The starting design was a 66-residue minibinder that laid two helices against a putative signal-transduction protein with CBS domains from Agarivorans. The target sequence used may be a single domain of that protein.

Target sequence: MSTQISSFMETNVIGVALDDSVEKVCQVLDDNKLCCVPVFSPDGAIFGVISASDLVHFSTQRANPKLEHAWELCTHRVIEVAPDISIQQAAEIMSYEKIHHLIVTEGSACVGIVSASDVLSAFLKTEFI

Starting design: QRKELEEKLRLLKILHNIADGEFQEWKELVKIYGGDSSEFEREVYEATRSLKNTLRRMIRRTERML

This is the structural model for those sequences.
Amino acid sequence: MSTQISSFMETNVIGVALDDSVEKVCQVLDDNKLCCVPVFSPDGAIFGVISASDLVHFSTQRANPKLEHAWELCTHRVIEVAPDISIQQAAEIMSYEKIHHLIVTEGSACVGIVSASDVLSAFLKTEFI
Amino acid sequence: QRKELEEKLRLLKILHNIADGEFQEWKELVKIYGGDSSEFEREVYEATRSLKNTLRRMIRRTERML
């Protein structure tokens, strides 16, 4: 399993701002067919990531998605990886860290994002070639 | 060889656990949010279920080869 995550990572990183509503977050995920999105601070840094588990957690709090913001919802633990790690390495990191998304950096720059769904899909494609 | 199959099996089990976790999260999301309002959430739920099942079958096949 030597396929590098750079070959399938999302390089057009679509995210949300800190103050975007949870309703807008759901619209962005739906419109762009994404399983997670980064939350950007005003200076362009990644503040956190919103995933399905974050939305499930939000739903248990009986909060209004038009009034709550992305920064209140997101997971702040950001795991950064190099673009040349393999599918196996990405899966091992996700399993060990108990996190289902990775921010891909080259130097200090974010060059992509990889979700658990991306890793699973890419793995299955390599098994059927 | 046997070493390669054992490493493949270890990776498959890691991926299956990830897929099962994703499936459970999306299943709950669809139950709570995705009733009348989102076809995308249902599509992801069905995809994660399919991926989980495919990985389970691959695990069983690999175990038979050992």
């Amino acid at each position: 399993m030597s396929t590098q995550i750079s070959s399938f990572m999302e390089t057009n990183v679509i995210g949300v701002a800190l103050d975007d509503s949870v309703e807008k977050v759901c619209q962005v995920l739906d419109d762009n067919k994404l399983c997670c999105v980064p939350v950007f601070s005003p200076d362009g840094a990644i503040f956190g990531v919103i995933s399905a588990s974050d939305l499930v957690h939000f739903s248990t709090q009986r909060a209004n998605p038009k009034l709550e913001h992305a920064w209140e919802l997101c997971t702040h633990r950001v795991i950064e990886v190099a673009p040349d790690i393999s599918i196996q390495q990405a899966a091992e990191i996700m399993s060990y860290e108990k996190i289902h998304h990775l921010i891909v950096t080259e130097g200090s720059a974010c060059v992509g994002i990889v979700s658990a769904s991306d890793v699973l899909s890419a793995f299955l494609k390599t098994e059927f070639i | 060889q046997r070493k390669e199959l054992e490493e493949k099996l270890r990776l498959l089990k890691i991926l299956h656990n990830i897929a099962d976790g994703e499936f459970q999260e999306w299943k709950e999301l669809v139950k709570i949010y995705g009733g009348d309002s989102s076809e995308f959430e249902r599509e992801v739920y069905e995809a994660t279920r399919s991926l989980k099942n495919t990985l389970r079958r691959m695990i069983r096949r690999t175990e038979r080869m050992l």

Every structure and binding effect described here was computed, and none was measured.

The binder's first helix supplied most of the interface. Its Leu11, Leu12, Ile14, Leu15, Ile18 and Ala19 covered a largely nonpolar patch around target Ala91, Leu120 and Phe123. Further along, binder Glu22 hydrogen-bonded to target His100, while Trp26 and Leu29 lay against target Cys35, Ala52, Leu55 and Val56. The second helix set Phe40 beside target Lys33 and Leu34, and Leu51, Leu55 and Met58 along the target stretch from Leu120 to Glu127. Each step edited the current lead, meaning the best design up to that point, and was compared with it.

## Step 1: K8Y

Binder Lys8, early in the first helix, formed a salt bridge with target Glu127 and was changed to tyrosine. The edit was predicted to improve binding and was carried forward. Tyr8 hydrogen-bonded to Glu127 and rested against both it and target Phe123. Tyrosine probably suited this spot because it could keep a polar link while offering a ring to an aromatic neighbour.

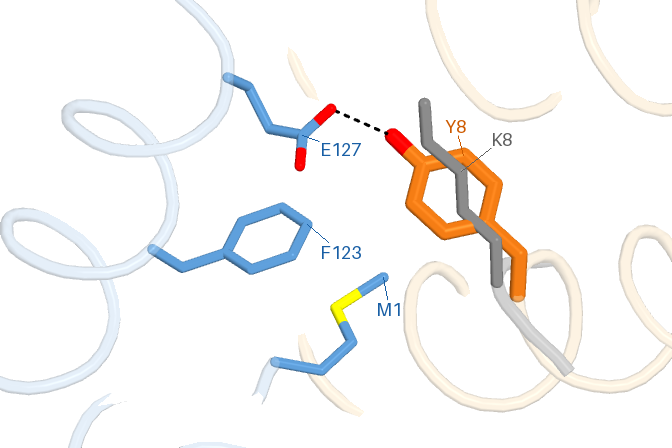
K8Y is shown with the old side chain in gray, the new one in orange, and target Met1, Phe123 and Glu127 in blue. Only one of the repeated predictions is pictured each time, with dashes for its possible hydrogen bonds; the discussion ignores those that don't recur across predictions.

## Step 2: L29E

Glutamate replaced binder Leu29, which sat late in the first helix against target Leu55 and Val56. Computed binding went down sharply, and the edit was dropped. The complex could not be modelled reliably, so the contacts of Glu29 were unknown. A likely cause was the cost of bringing a charge onto a nonpolar surface.

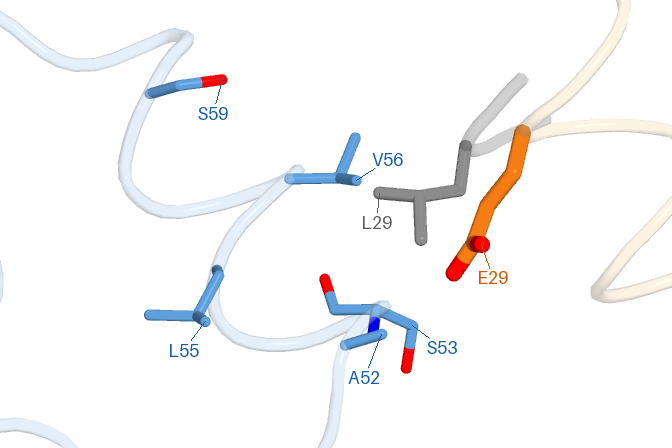
L29E is shown with target Ala52, Ser53, Leu55, Val56 and Ser59.

## Step 3: E22M

Binder Glu22, midway along the first helix, hydrogen-bonded to target His100 and also touched Ala116. With methionine there, the design was expected to be a weaker binder, so Glu22 stayed. Met22 lay against target His100, Ala116 and Ser117, while binder Ala19 lost contact with target Leu120. Binder Glu25 picked up a hydrogen bond to His100, but this apparently did not make up for what was lost.

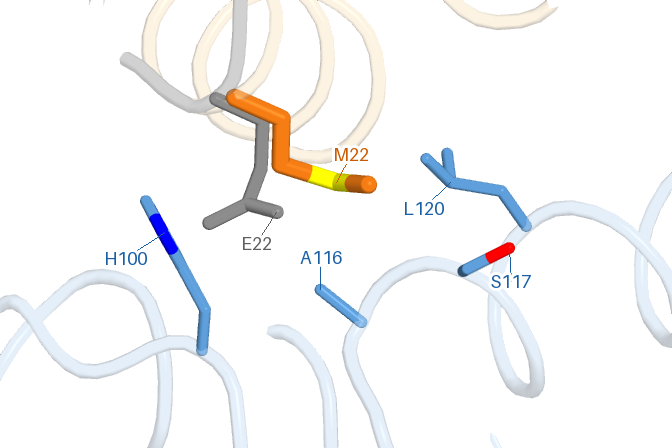
E22M appears beside target His100, Ala116, Ser117 and Leu120.

## Step 4: L29R

Arginine took the place of binder Leu29, the partner of target Leu55 and Val56. This was predicted to impair binding severely, and the current lead stood. Arg29 only grazed target Asp30 and Ala52. Binder Trp26 lost target Ala52 and binder Phe40 lost target Leu34, although binder Ile18 gained target Ala116. With both charges faring badly, the site seemed to need a nonpolar side chain.

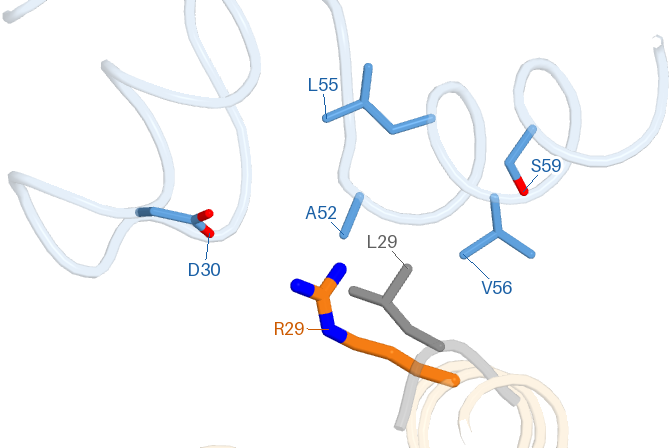
L29R is drawn with target Asp30, Ala52, Leu55, Val56 and Ser59.

## Step 5: E22V and F40W

Valine replaced binder Glu22, the hydrogen-bond partner of target His100, and tryptophan replaced second-helix Phe40, which lay on target Asp30, Lys33 and Leu34. Computed binding went down, and neither edit was kept. Val22 touched His100 without a hydrogen bond, Trp40 merely brushed Asp30 and Lys33, and binder Ile32 came away from target Ser59. The missing bond, a poorly fitting larger ring, or both could have been responsible.

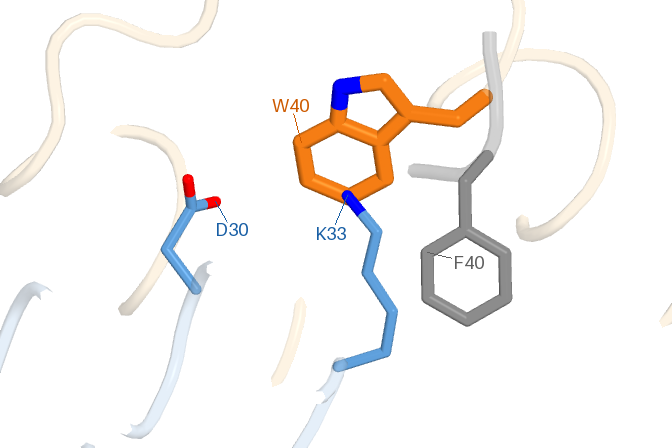
F40W is shown near target Asp30 and Lys33, with the old binder overlaid on the new pose.

## Step 6: L15Y

Binder Leu15, on the first helix against target Leu120 and Phe123, became tyrosine. The variant was expected to be a much weaker binder and was set aside. Tyr15 kept both contacts and also reached target Ile87 and Ala91, so the contacts alone did not explain the drop. The ring may have crowded the patch or buried its hydroxyl without a partner.

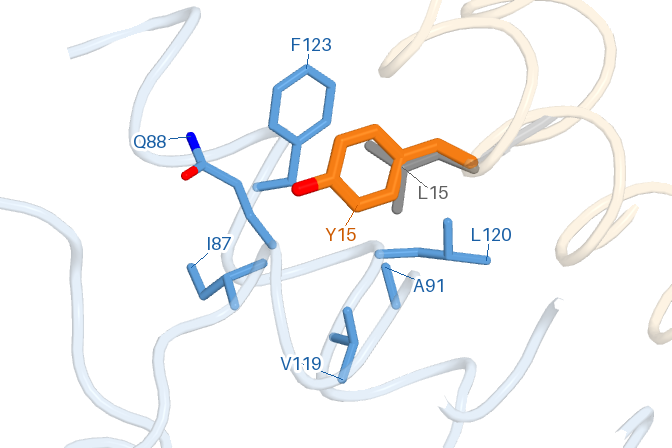
L15Y is shown among target Ile87, Gln88, Ala91, Val119, Leu120 and Phe123.

## Step 7: E25I

Isoleucine was substituted for binder Glu25, a first-helix residue resting on target Ser53. Computed binding went up, and this variant became the current lead. Ile25 touched target Ala52 as well as Ser53. A compact, uncharged side chain probably matched these small residues better than a flexible, charged one.

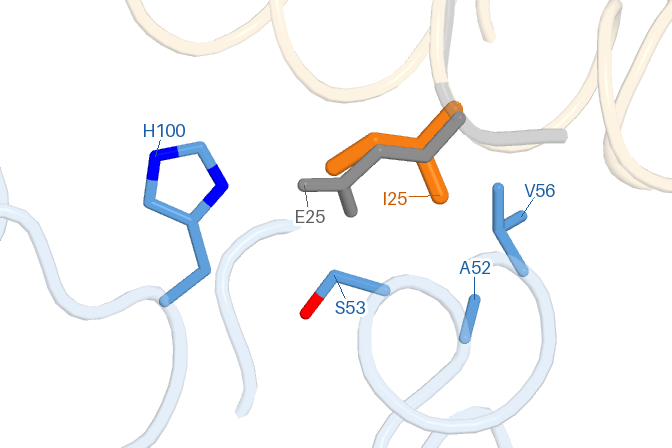
E25I appears with target Ala52, Ser53, Val56 and His100.

## Step 8: L12F and Y33F

Two residues of the binder's first helix became phenylalanine: Leu12, which lay on target Phe123, and Tyr33, by then only lightly touching target Ser59. Together the edits were predicted to impair binding greatly, and both were discarded. Each new ring kept its predecessor's contact, but binder Tyr8 and Met58 both lost target Glu127, including the Tyr8 hydrogen bond. Extra bulk at position 12 may have disturbed these neighbours, though neither edit was tested alone.

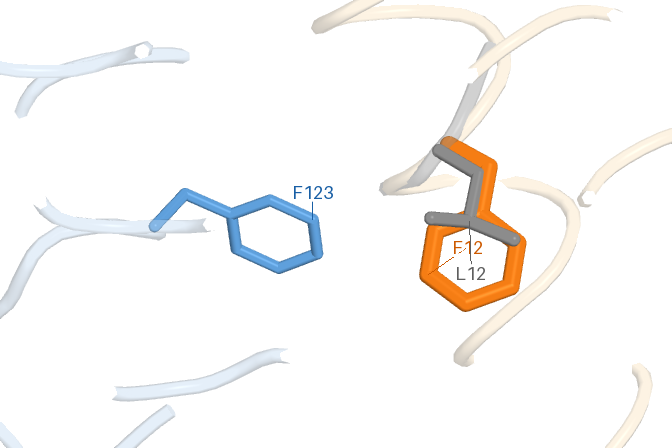
L12F is drawn next to target Phe123.

## Step 9: E28V

Binder Glu28, which leaned on target Val56 from the first helix, was changed to valine. Computed binding fell, so the glutamate was retained. Val28 still touched Val56, and the contacts offered no explanation. Valine's lower preference for helices was one possible factor.

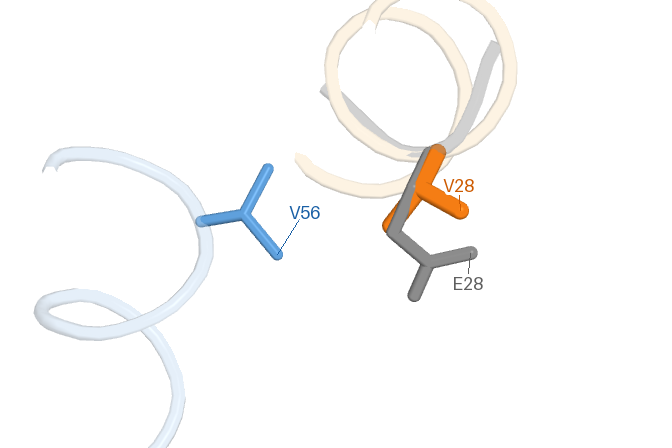
E28V is shown beside target Val56.

## Step 10: L51M

On the binder's second helix, methionine replaced Leu51, which met target Leu120 and Leu124. The result was expected to be a stronger binder and took over as the current lead. Met51 held the same partners, while binder Ile18 gained target Leu120 and binder Leu55 gained target Leu124. Exchanging leucine's shape for another may have let this nonpolar cluster settle more comfortably.

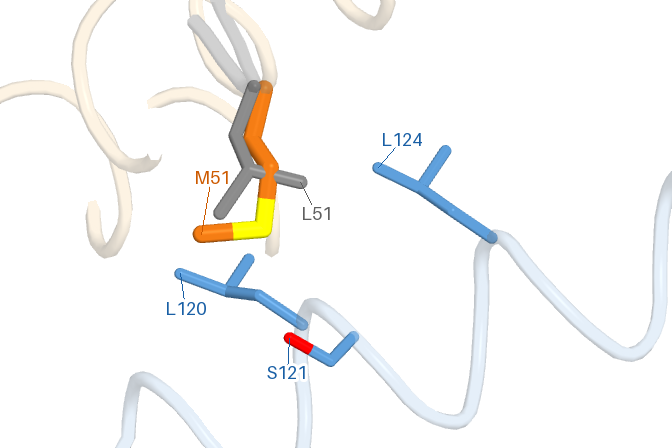
L51M appears with target Leu120, Ser121 and Leu124.

## Step 11: I18T and E22D

Binder Ile18, against target Ala91 and Leu120, became threonine. Binder Glu22, then hydrogen-bonded to target His100 and Ser117 and lying against His100 and Ala116, became aspartate. Computed binding dropped steeply, and the current lead was unchanged. Thr18 made only glancing contacts, and Asp22 kept both hydrogen bonds but lost the packing, although binder Ile25 now reached His100. Reduced nonpolar contact was the likely cause, but it could not be assigned to either edit.

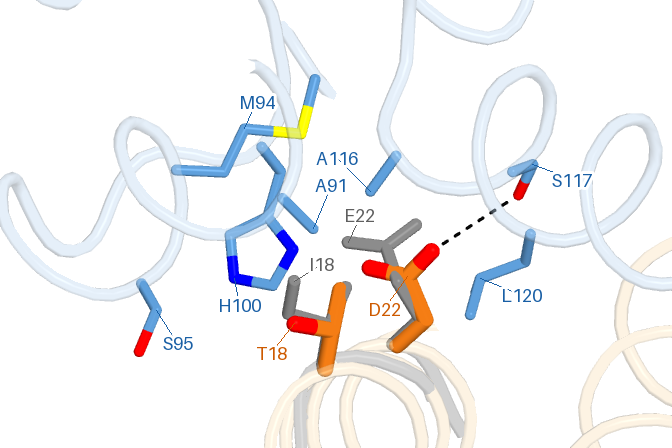
I18T and E22D are shown with target residues including Ala91, His100, Ala116, Ser117 and Leu120.

## Step 12: F40H and T48N

In the binder's second helix, histidine replaced Phe40, which lay on target Lys33 and Leu34, and asparagine replaced Thr48, which skimmed target Ser117. The pair was predicted to leave binding about the same and was not adopted. His40 kept both partners, added target Asp30 and hydrogen-bonded to the Leu34 backbone. Asn48 remained marginal, and binder Ile18 lost target Leu120. The gains and losses may have cancelled.

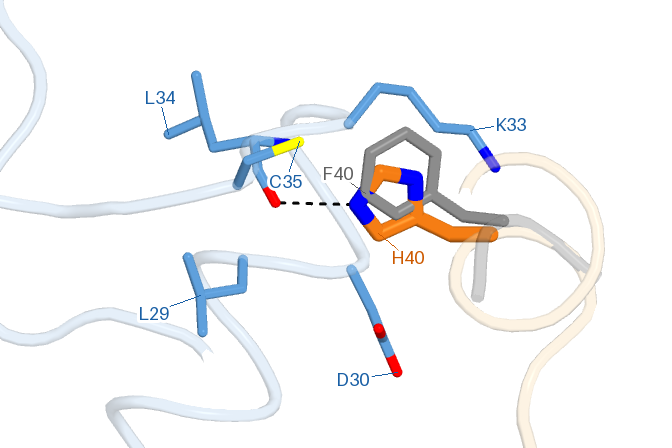
F40H is drawn with target Leu29, Asp30, Lys33, Leu34 and Cys35.

## Step 13: A19V

Binder Ala19, facing target Leu120 from the first helix, was changed to valine. This edit was predicted to impair binding heavily, and alanine stayed. Val19 still touched Leu120, but binder Ile18 no longer did. That contact had also vanished in step 12 with no net cost, so a likelier reason was that a branched side chain crowded a space suited to a methyl group.

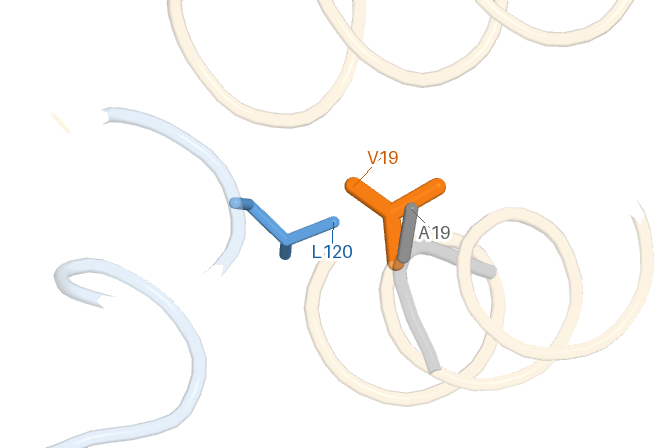
A19V is shown next to target Leu120.

## Step 14: G21E and V44M

Glutamate replaced binder Gly21, which scarcely reached target His100 from the first helix, and methionine replaced second-helix Val44, which touched target Cys35. Computed binding rose, and both edits were carried forward. Glu21 lay against His100 and hydrogen-bonded to it, while Met44 stayed on Cys35. The new bond, a steadier helix without glycine, or a better fit at Cys35 could each have helped, and the edits were not tested separately.

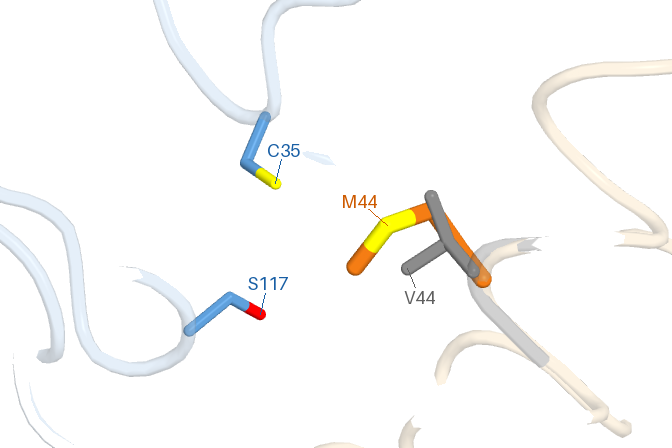
V44M appears beside target Cys35 and Ser117.

## Step 15: I25T

Binder Ile25, resting on target Ala52 and Ser53, became threonine. The variant was expected to bind about as well as the current lead, which kept isoleucine. Thr25 touched the same residues. This suggested that the gain in step 7 came from removing the charge or adding a compact branched shape, more than from hydrophobicity itself.

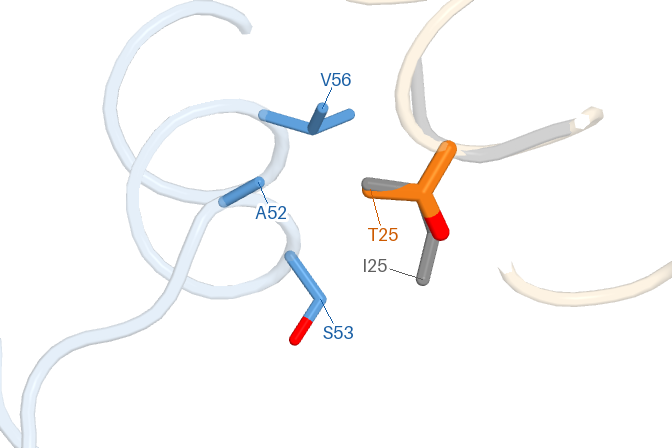
I25T is drawn with target Ala52, Ser53 and Val56.

## Step 16: R10E

Binder Arg10, early in the first helix, formed a salt bridge with target Glu92 and was switched to glutamate. Computed binding hardly moved, and the edit was not kept. Glu10 had no lasting contact with the target. The salt bridge evidently contributed little, as is common for ion pairs exposed to water.

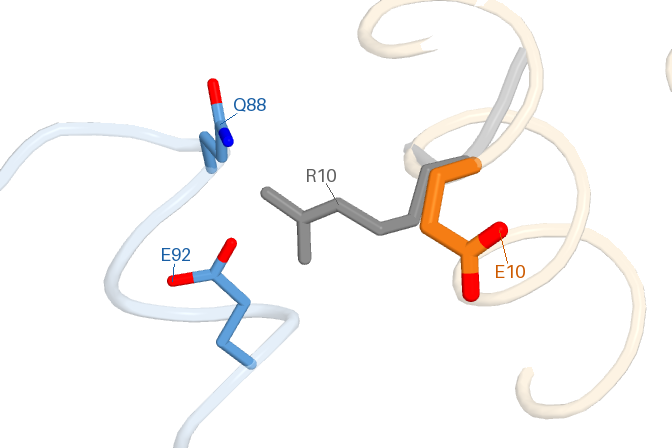
R10E is shown near target Gln88 and Glu92.

## Step 17: E21Q

Glutamine replaced binder Glu21, which lay against target His100 and hydrogen-bonded to it. No appreciable change in binding was predicted, and Glu21 remained. Gln21 made the same interactions, implying that a negative charge was not needed here.

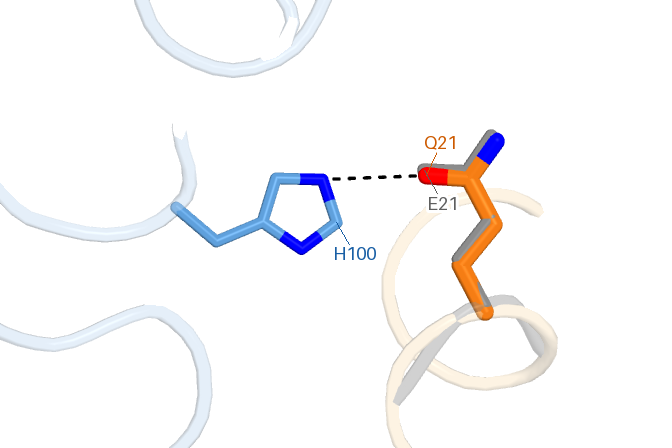
E21Q appears next to target His100.

## Step 18: M51V

Binder Met51, in contact with target Leu120 and Leu124, was changed to valine. Computed binding stayed roughly level, and methionine was retained. Val51 kept both partners, while binder Leu55 lost target Leu124. Neither that contact nor methionine's length therefore seemed essential, and the contacts did not establish why leucine had been less suitable.

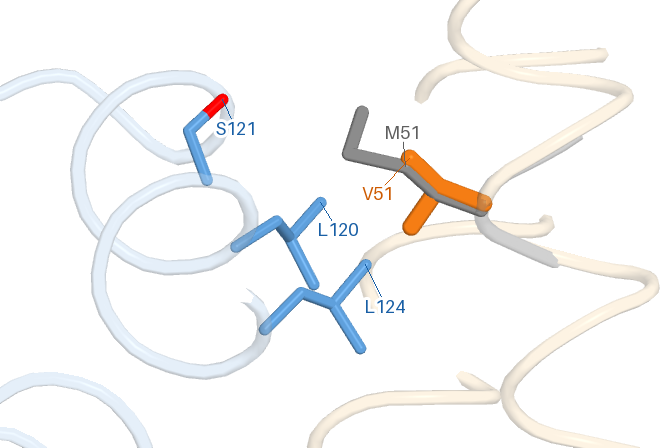
M51V is shown with target Leu120, Ser121 and Leu124.

## The best design

The best design overall was the one from step 14, carrying K8Y, G21E, E25I, V44M and L51M. It was expected to be a much stronger binder than the starting design, and its interface was modelled with confidence.

Final design: QRKELEEYLRLLKILHNIADEEFQIWKELVKIYGGDSSEFEREMYEATRSMKNTLRRMIRRTERML

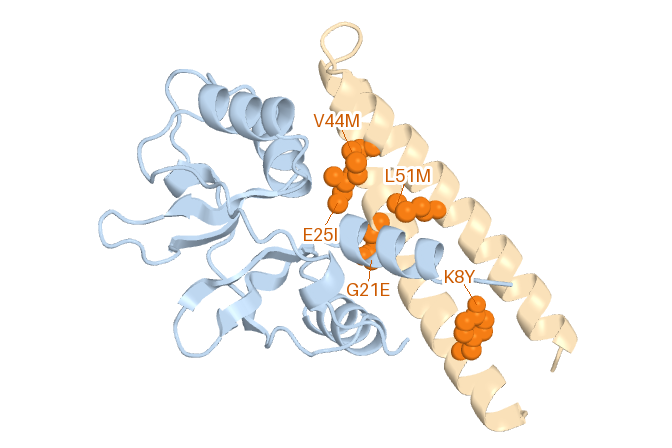
The whole final complex is shown with the target in pale blue, the binder in pale orange, and side chains that differ from the start as orange spheres.

## What this target wants from a binder

The predictions favored closely fitting nonpolar side chains on two patches. Binder Leu15, Ile18 and a small Ala19 covered target Ala91, Leu120 and Phe123, backed by methionine or valine at binder position 51 against target Leu120 and Leu124. Binder Leu29 covered target Leu55 and Val56.

Around these patches, the predictions favored side chains that both packed and hydrogen-bonded: tyrosine at binder position 8 for target Phe123 and Glu127, and glutamate at 22 for target His100. Glutamate or glutamine at binder position 21 served equally in designs that also carried Met44. Binder position 25 preferred isoleucine or threonine to glutamate, whereas 28 preferred glutamate to valine. The salt bridge from binder Arg10 appeared dispensable.

The predictions argued most strongly against a charge at binder position 29 and against added bulk such as tyrosine at 15 or valine at 19. The pairs L12F with Y33F and I18T with E22D were also heavily disfavored, and every variant that gave up binder Glu22 was predicted to bind more weakly.